Biochemist: The target is oligoribonuclease: MTQNANNLVWVDMEMTGLDPDTDKVLEIATIITDAQLNILAEGPVLAIHQPDDVLDNMNEWCVKVHGETGLTQRCRDSQISEQQAAQATLEFLKQWVPEGKAPLCGNSIGQDRRFMVGHMPELEAYFHYRNVDVSTVKELVKRWKPEVLDGFKKKGVHLALDDIRESIAEMAYYREHVFSI

The starting nanobody, numbered sequentially along its chain, is: QVQLVESGGGLVQPGGSLRLSCAASGFFGESTILFIAGWFRQAPGQGLEAVAAIFDIKDRTYYADSVKGRFTISRDNSKNTLYLQMNSLRAEDTAVYYCAAYIYDPETGSGSIEYWGQGTLVTVSS

The two are predicted to dock like this:
Amino acid sequence: MTQNANNLVWVDMEMTGLDPDTDKVLEIATIITDAQLNILAEGPVLAIHQPDDVLDNMNEWCVKVHGETGLTQRCRDSQISEQQAAQATLEFLKQWVPEGKAPLCGNSIGQDRRFMVGHMPELEAYFHYRNVDVSTVKELVKRWKPEVLDGFKKKGVHLALDDIRESIAEMAYYREHVFSI
Amino acid sequence: QVQLVESGGGLVQPGGSLRLSCAASGFFGESTILFIAGWFRQAPGQGLEAVAAIFDIKDRTYYADSVKGRFTISRDNSKNTLYLQMNSLRAEDTAVYYCAAYIYDPETGSGSIEYWGQGTLVTVSS
Repeated sequence: MTQNANNLVWVDMEMTGLDPDTDKVLEIATIITDAQLNILAEGPVLAIHQPDDVLDNMNEWCVKVHGETGLTQRCRDSQISEQQAAQATLEFLKQWVPEGKAPLCGNSIGQDRRFMVGHMPELEAYFHYRNVDVSTVKELVKRWKPEVLDGFKKKGVHLALDDIRESIAEMAYYREHVFSI
Repeated sequence: QVQLVESGGGLVQPGGSLRLSCAASGFFGESTILFIAGWFRQAPGQGLEAVAAIFDIKDRTYYADSVKGRFTISRDNSKNTLYLQMNSLRAEDTAVYYCAAYIYDPETGSGSIEYWGQGTLVTVSS
């Protein structure tokens, strides 16, 4: 595999809540696309070990959703720390993108970056500081061409690779229906 | 302090529709009221059931199996309002519906604080 500075790195992280200072990372997954949004590789899906008191004391919505998807049990059973998950993800990225060149991509991806800064600083530093945030495009579509929004429906399955594939598909949908290219 | 007020409940025939609203008052900084927000319901003699939620800031949603395809959750951040559009209503949807939200308050330095509304009654009967 050959690094390409124009490849895009798509990330999804699952957390115990919204606050990077007090909440923990539960899962990280990654997909590499080319510049045209064709999937080149799917990276490791890494459930991160957290103690029972952390997993049992999440807010009610996290307990419900992560329980139903099986993520909570995967975290209990996992032997992978946050640092080990970051390192495995970083080793995957090194196969596809050069250091410091690829933007971080996803929906509301600034929140994932906030968690990376505190929890996975070496991984965060490997990305370019710019984001490709599908939610930014969605906010503009809401204001400028709201009729387009009804044409894209997410399944909401809350599985990490599926959520990433939906982010990529959402951006491709906006490219087709919103951008003049 | 944040207050959640539900509205839109009432009596409706089977197969009908209602739209519930949950208006949030009170606001702190950049925190978006209703970052994690949703609806629970409690039917007579039953426990509290999670119905639908906007789970995180990535616009991801949750629906109970009993309502998938019939109910749609949405929010309007400009109005600090959460909506539940309920279509194809059935008798088993009869319940008190509660709005609940986790709202980040950066001024206190605390994590999210859980808030609940007073509830609104939905009755589905002939």

Structural biologist: Every structure and every effect on binding here comes from prediction, and none is measured.

Biochemist: What does A37->M do in the binder's CDR1?

Structural biologist: The starting nanobody cannot be placed reliably on the target, so alanine's contacts are unknown. The mutation is computed to be highly favorable, and this mutant becomes the parent sequence. Methionine has no consistent target partner, so it may act indirectly, through the nanobody's own packing.

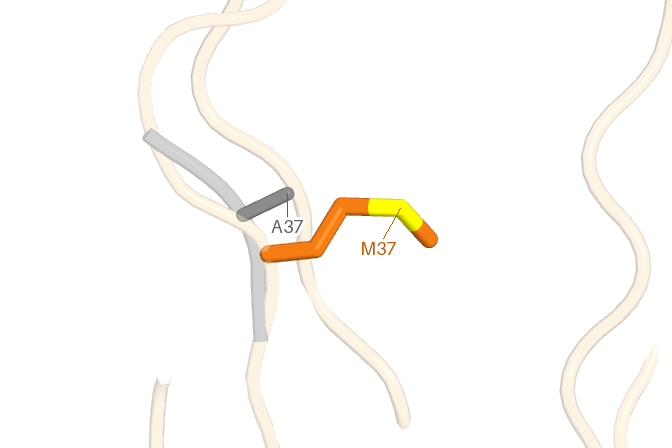
Binder A37->M has no target residue near enough to draw; close-ups show old side chains in gray, new ones in orange and target residues in blue. Throughout, dashed lines are the polar contacts of just the one model drawn; the text follows the consensus of the predictions, so the two can differ.

Biochemist: And G38->V, next door?

Structural biologist: Glycine just grazes target W61. Valine is predicted to be strongly deleterious, leaving no dependable binding mode. There may be no room for a branched side chain here.

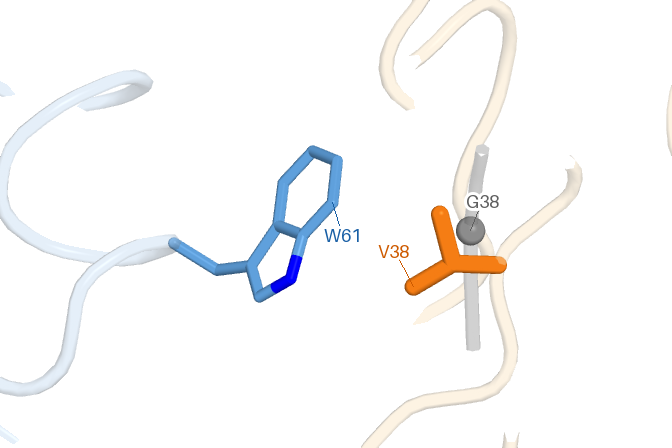
Binder G38->V with target W61.

Biochemist: What about Y102->D in CDR3?

Structural biologist: Tyrosine rests against target N59 and W61. The modelled interface deteriorates. Aspartate only brushes those residues, and binder F40 loses target E60, although binder Y62 gains target K64. A short, charged group probably cannot replace the ring's broad surface.

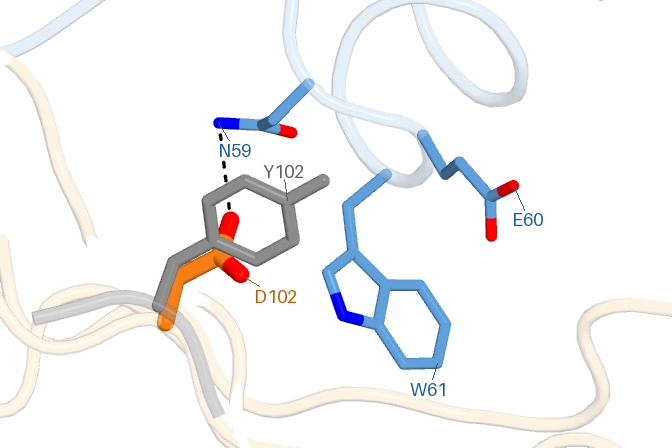
Binder Y102->D with target N59, E60 and W61.

Biochemist: How does R60->Y fare in CDR2?

Structural biologist: Arginine forms salt bridges with target D12, E14 and D163 and lies against H158. Tyrosine is predicted to destabilize the complex. Only the H158 contact survives, suggesting that this acidic cluster needs a positive partner.

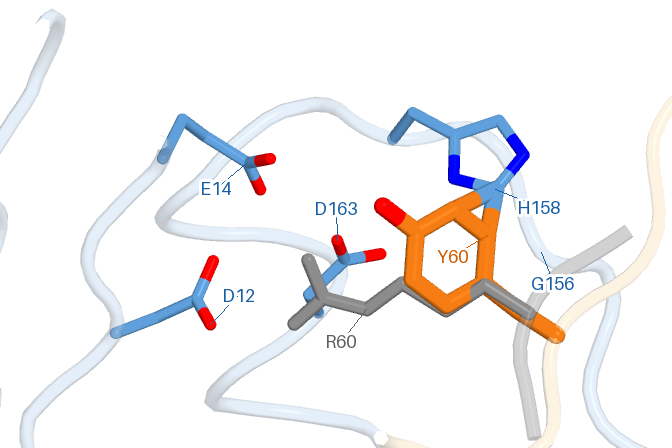
Binder R60->Y with target D12, E14, H158 and D163.

Biochemist: And R60->N, replacing the same salt-bridging arginine?

Structural biologist: That is computed to be unfavorable too. Asparagine touches target G156 and H158 and hydrogen-bonds to D163, while binder I57 loses target S108. A neutral hydrogen bond seems a poor substitute for charge pairing.

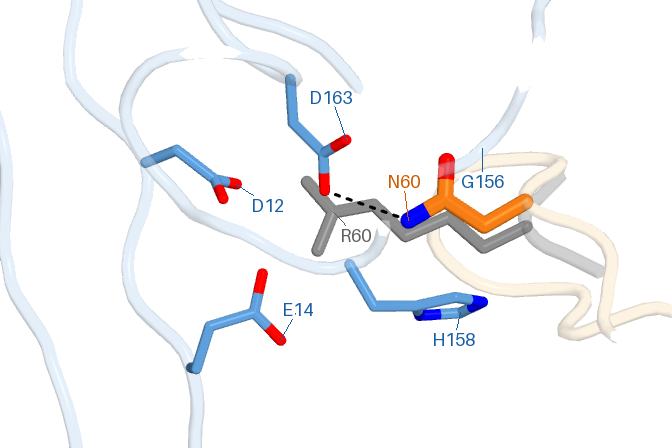
Binder R60->N with target D12, E14, G156, H158 and D163.

Biochemist: What happens with F35->Y/T108->S?

Structural biologist: In CDR1, F35 leans on target L18, while T108 in CDR3 has no lasting partner. The pair is predicted to be neutral and is not kept. Tyrosine still meets L18, serine stays free of the target, and binder Y62 gains target K64. Both mutations are conservative, which may explain the similar result.

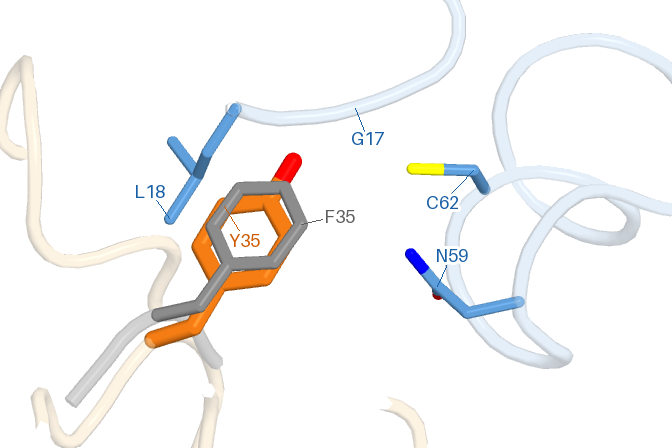
Binder F35->Y with target G17, L18, N59 and C62.

Biochemist: What about E114->Y in CDR3?

Structural biologist: Glutamate sits near another negative charge, target E60. The modelled interface improves greatly, making this the parent sequence. Tyrosine hydrogen-bonds to the backbone of E60 and packs against target W61. Nearby contacts shift, with binder A100 reaching W61 as binder A50 leaves it. Relieving repulsion and adding a ring probably both help.

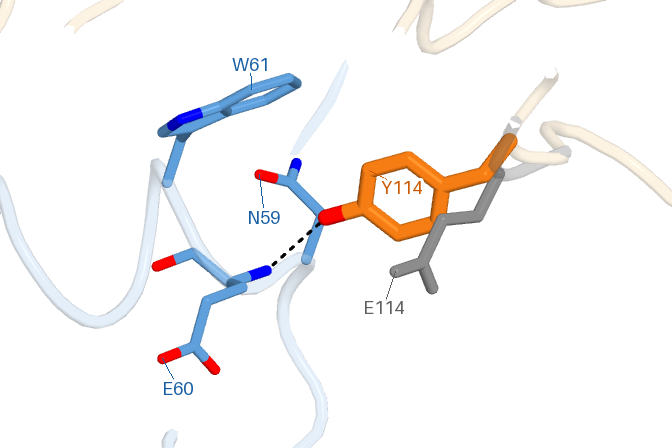
Binder E114->Y with target N59, E60 and W61.

Biochemist: And T61->Y/Y104->K?

Structural biologist: Binder T61 hydrogen-bonds through its backbone to target H158, and binder Y104 skims target D19. The pair is predicted to be beneficial, and both join the parent sequence. The backbone bond persists, while lysine lands near target R114, a like charge. Binder L34, I36 and I57 gain target Q111, L18 and S108 respectively, as binder F35 loses its contacts. That repacking might explain the gain, but neither mutation can be credited alone.

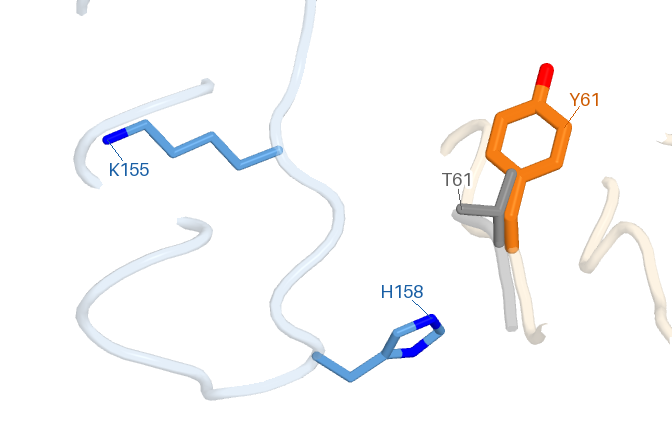
Binder T61->Y with target K155 and H158.

Biochemist: How does G38->I/Y114->W compare?

Structural biologist: Glycine lightly touches target W61, while tyrosine contacts target N59 and W61 and bonds to the E60 backbone. This mutant is computed to be highly unfavorable, and its placement becomes unreliable. Crowding at binder position 38 would fit the valine result, but tryptophan's share cannot be separated.

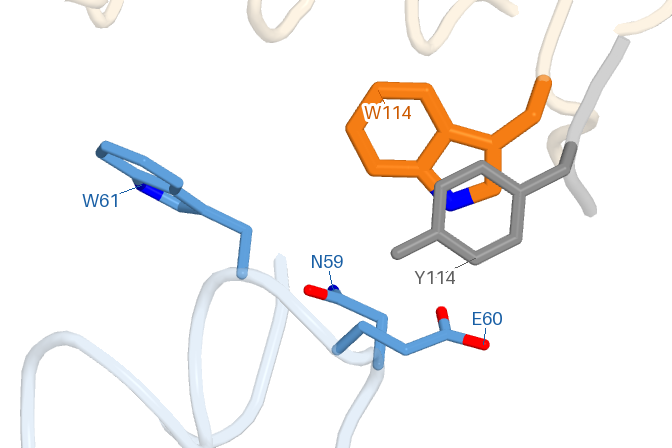
Binder Y114->W with target N59, E60 and W61.

Biochemist: What does G38->Q do alone?

Structural biologist: It replaces that same glycine at the edge of target W61, and is predicted to destabilize the complex severely. No trustworthy arrangement emerges. A flexible, polar side chain fares like valine, so size is the likely problem.

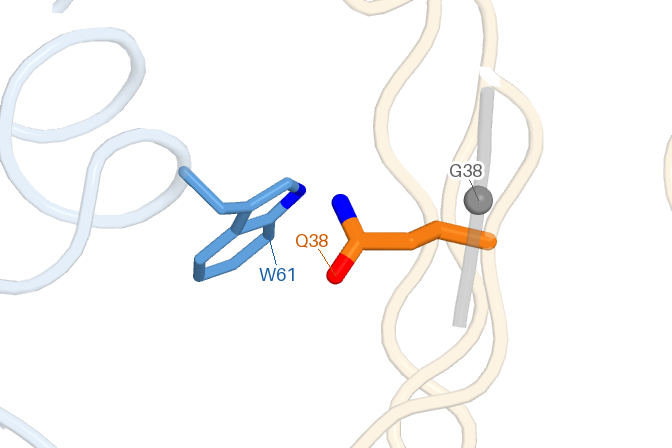
Binder G38->Q with target W61.

Biochemist: And Y102->M?

Structural biologist: In this parent sequence, the tyrosine lies against target L18 and N59. The modelled interface deteriorates sharply. Methionine keeps only N59, and losses elsewhere include the backbone bond from binder G111 to target D19. The ring may brace CDR3 in a way a flexible chain cannot.

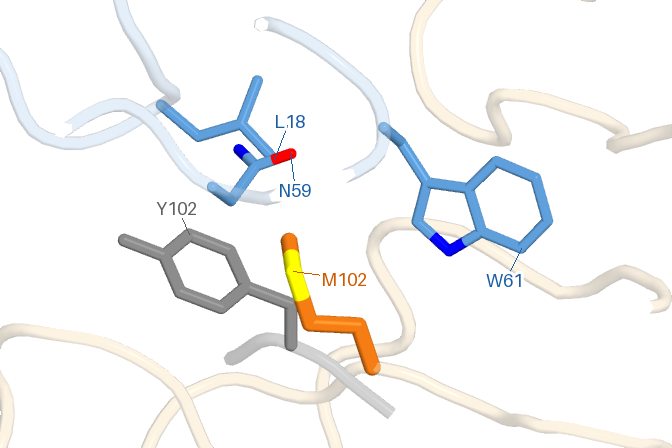
Binder Y102->M with target L18, N59 and W61.

Biochemist: What about adding a hydroxyl in CDR2, with F55->Y?

Structural biologist: Phenylalanine nestles among target W61, V65 and H158. The mutation is predicted to be strongly deleterious. Tyrosine keeps H158 and bonds to the W61 backbone, but loses the packing with W61 and V65, and binder Y102 leaves target L18. Accommodating the hydroxyl probably displaces the ring from a largely nonpolar site.

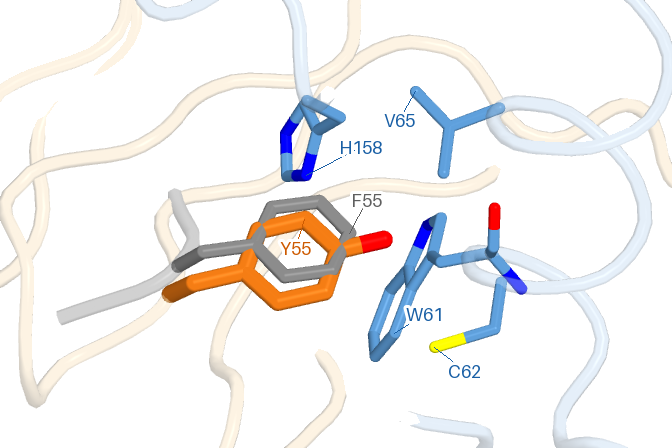
Binder F55->Y with target W61, C62, V65 and H158.

Biochemist: How about S110->Y/Y114->D?

Structural biologist: Serine grazes target D19 and T22, and binder Y114 engages target N59, E60 and W61. The pair is computed to be very unfavorable. The new tyrosine merely brushes D19, while aspartate gives up the ring's contacts and puts negative charge near E60. That plausibly drives the loss, though neither mutation is isolated.

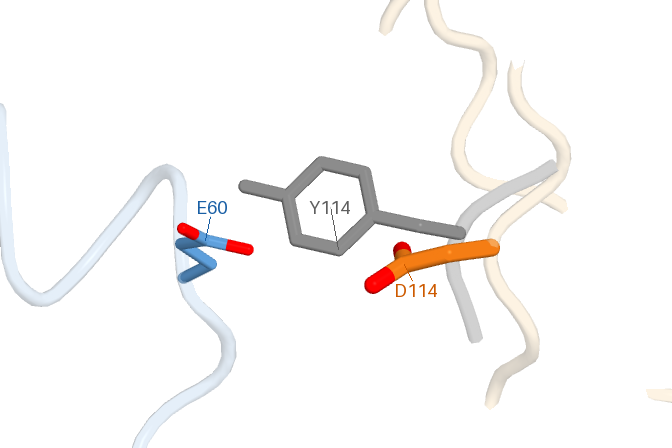
Binder Y114->D with target E60, the old binder overlaid on the new pose.

Biochemist: And K104->Y/Y114->M?

Structural biologist: Lysine sits near target R114, and binder Y114 again starts against target N59, E60 and W61. The modelled interface deteriorates markedly. The restored Y104 finds no steady partner. Methionine touches E60 and W61 without the hydrogen bond, and binder F55 loses W61. The missing tyrosine at 114 may matter, but so may the reversal at 104.

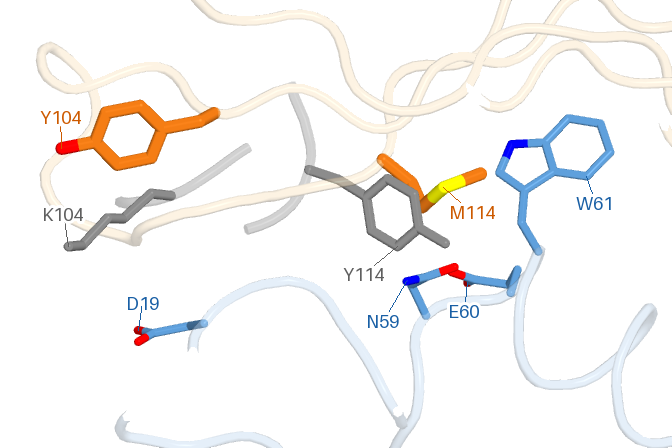
Binder K104->Y/Y114->M with target D19, N59, E60 and W61.

Biochemist: What does Y102->R do?

Structural biologist: It removes the ring lying on target L18 and N59, and is predicted to be highly deleterious. The binder's position is too uncertain to read contacts. With acidic, nonpolar and basic replacements all faring worse, the ring's shape seems important.

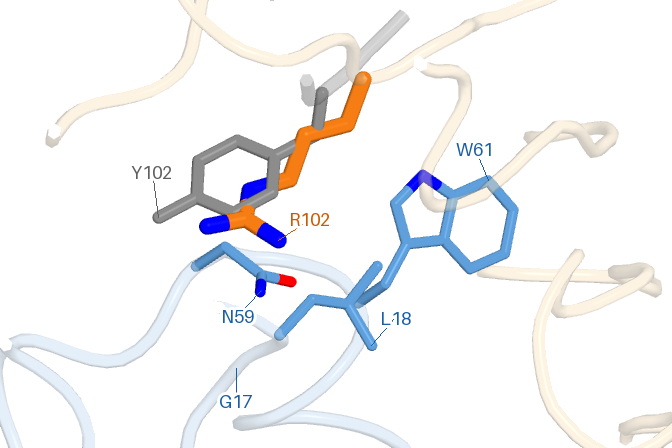
Binder Y102->R with target G17, L18, N59 and W61.

Biochemist: And Y114->E by itself?

Structural biologist: This swaps the tyrosine on target N59, E60 and W61 for the original glutamate. It is predicted to destabilize the complex greatly. Glutamate holds no consistent contact, and binder L34, I36 and I57 lose packing despite new contacts elsewhere. This supports tyrosine as an anchor for the wider interface.

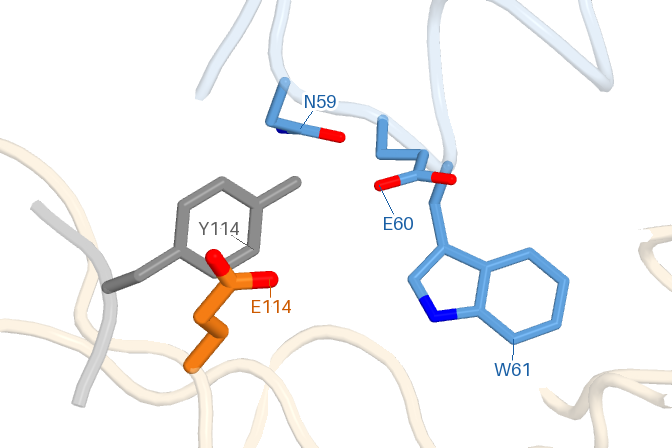
Binder Y114->E with target N59, E60 and W61.

Biochemist: What about L34->Y/F55->Y?

Structural biologist: Leucine in CDR1 contacts target L18 and Q111, and phenylalanine meets target W61, V65 and H158. The mutant is computed to be unfavorable. Binder Y34 keeps only Q111, while Y55 retains V65 and H158 but trades W61 packing for a bond to its backbone. The loss is milder than with F55->Y alone, so Y34 may partly compensate.

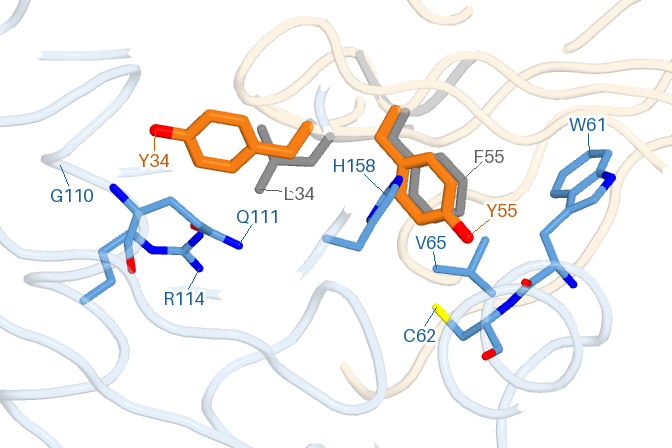
Binder L34->Y/F55->Y with target W61, V65, Q111 and H158.

Biochemist: Which sequence comes out best overall?

Structural biologist: The one carrying A37->M/T61->Y/Y104->K/E114->Y, whose confidently modelled interface is greatly improved over the start: QVQLVESGGGLVQPGGSLRLSCAASGFFGESTILFIMGWFRQAPGQGLEAVAAIFDIKDRYYYADSVKGRFTISRDNSKNTLYLQMNSLRAEDTAVYYCAAYIKDPETGSGSIYYWGQGTLVTVSS

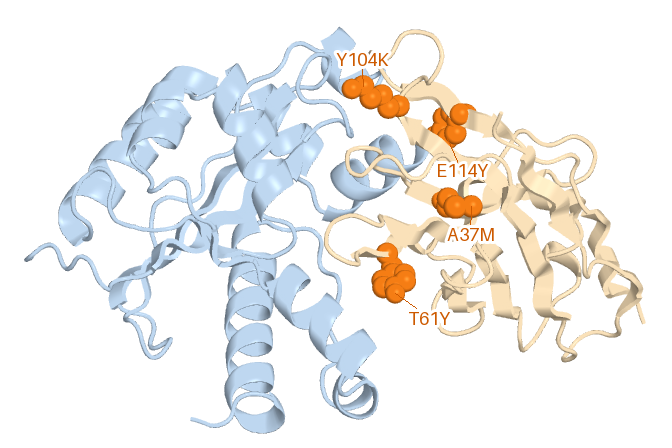
The whole final complex, with the target pale blue, the binder pale orange and side chains differing from the start as orange spheres.

Biochemist: So what does this target want from a binder?

Structural biologist: The predictions favor aromatic packing around target W61 and L18: phenylalanine at binder position 55, and tyrosine at 102 and 114. They also favor arginine at binder position 60, facing target D12, E14 and D163. Binder K58 and D59 add modelled salt bridges, and I36, F40 and Y62 help surround target W61, though no mutant tests them.

On the binder, methionine is preferred at 37 for reasons the contacts do not reveal, and Y61 and K104 are supported only as a pair. The predictions argue against enlarging G38, adding a hydroxyl at 55, neutralizing 60, removing the ring at 102, or placing an acid at 114 beside target E60.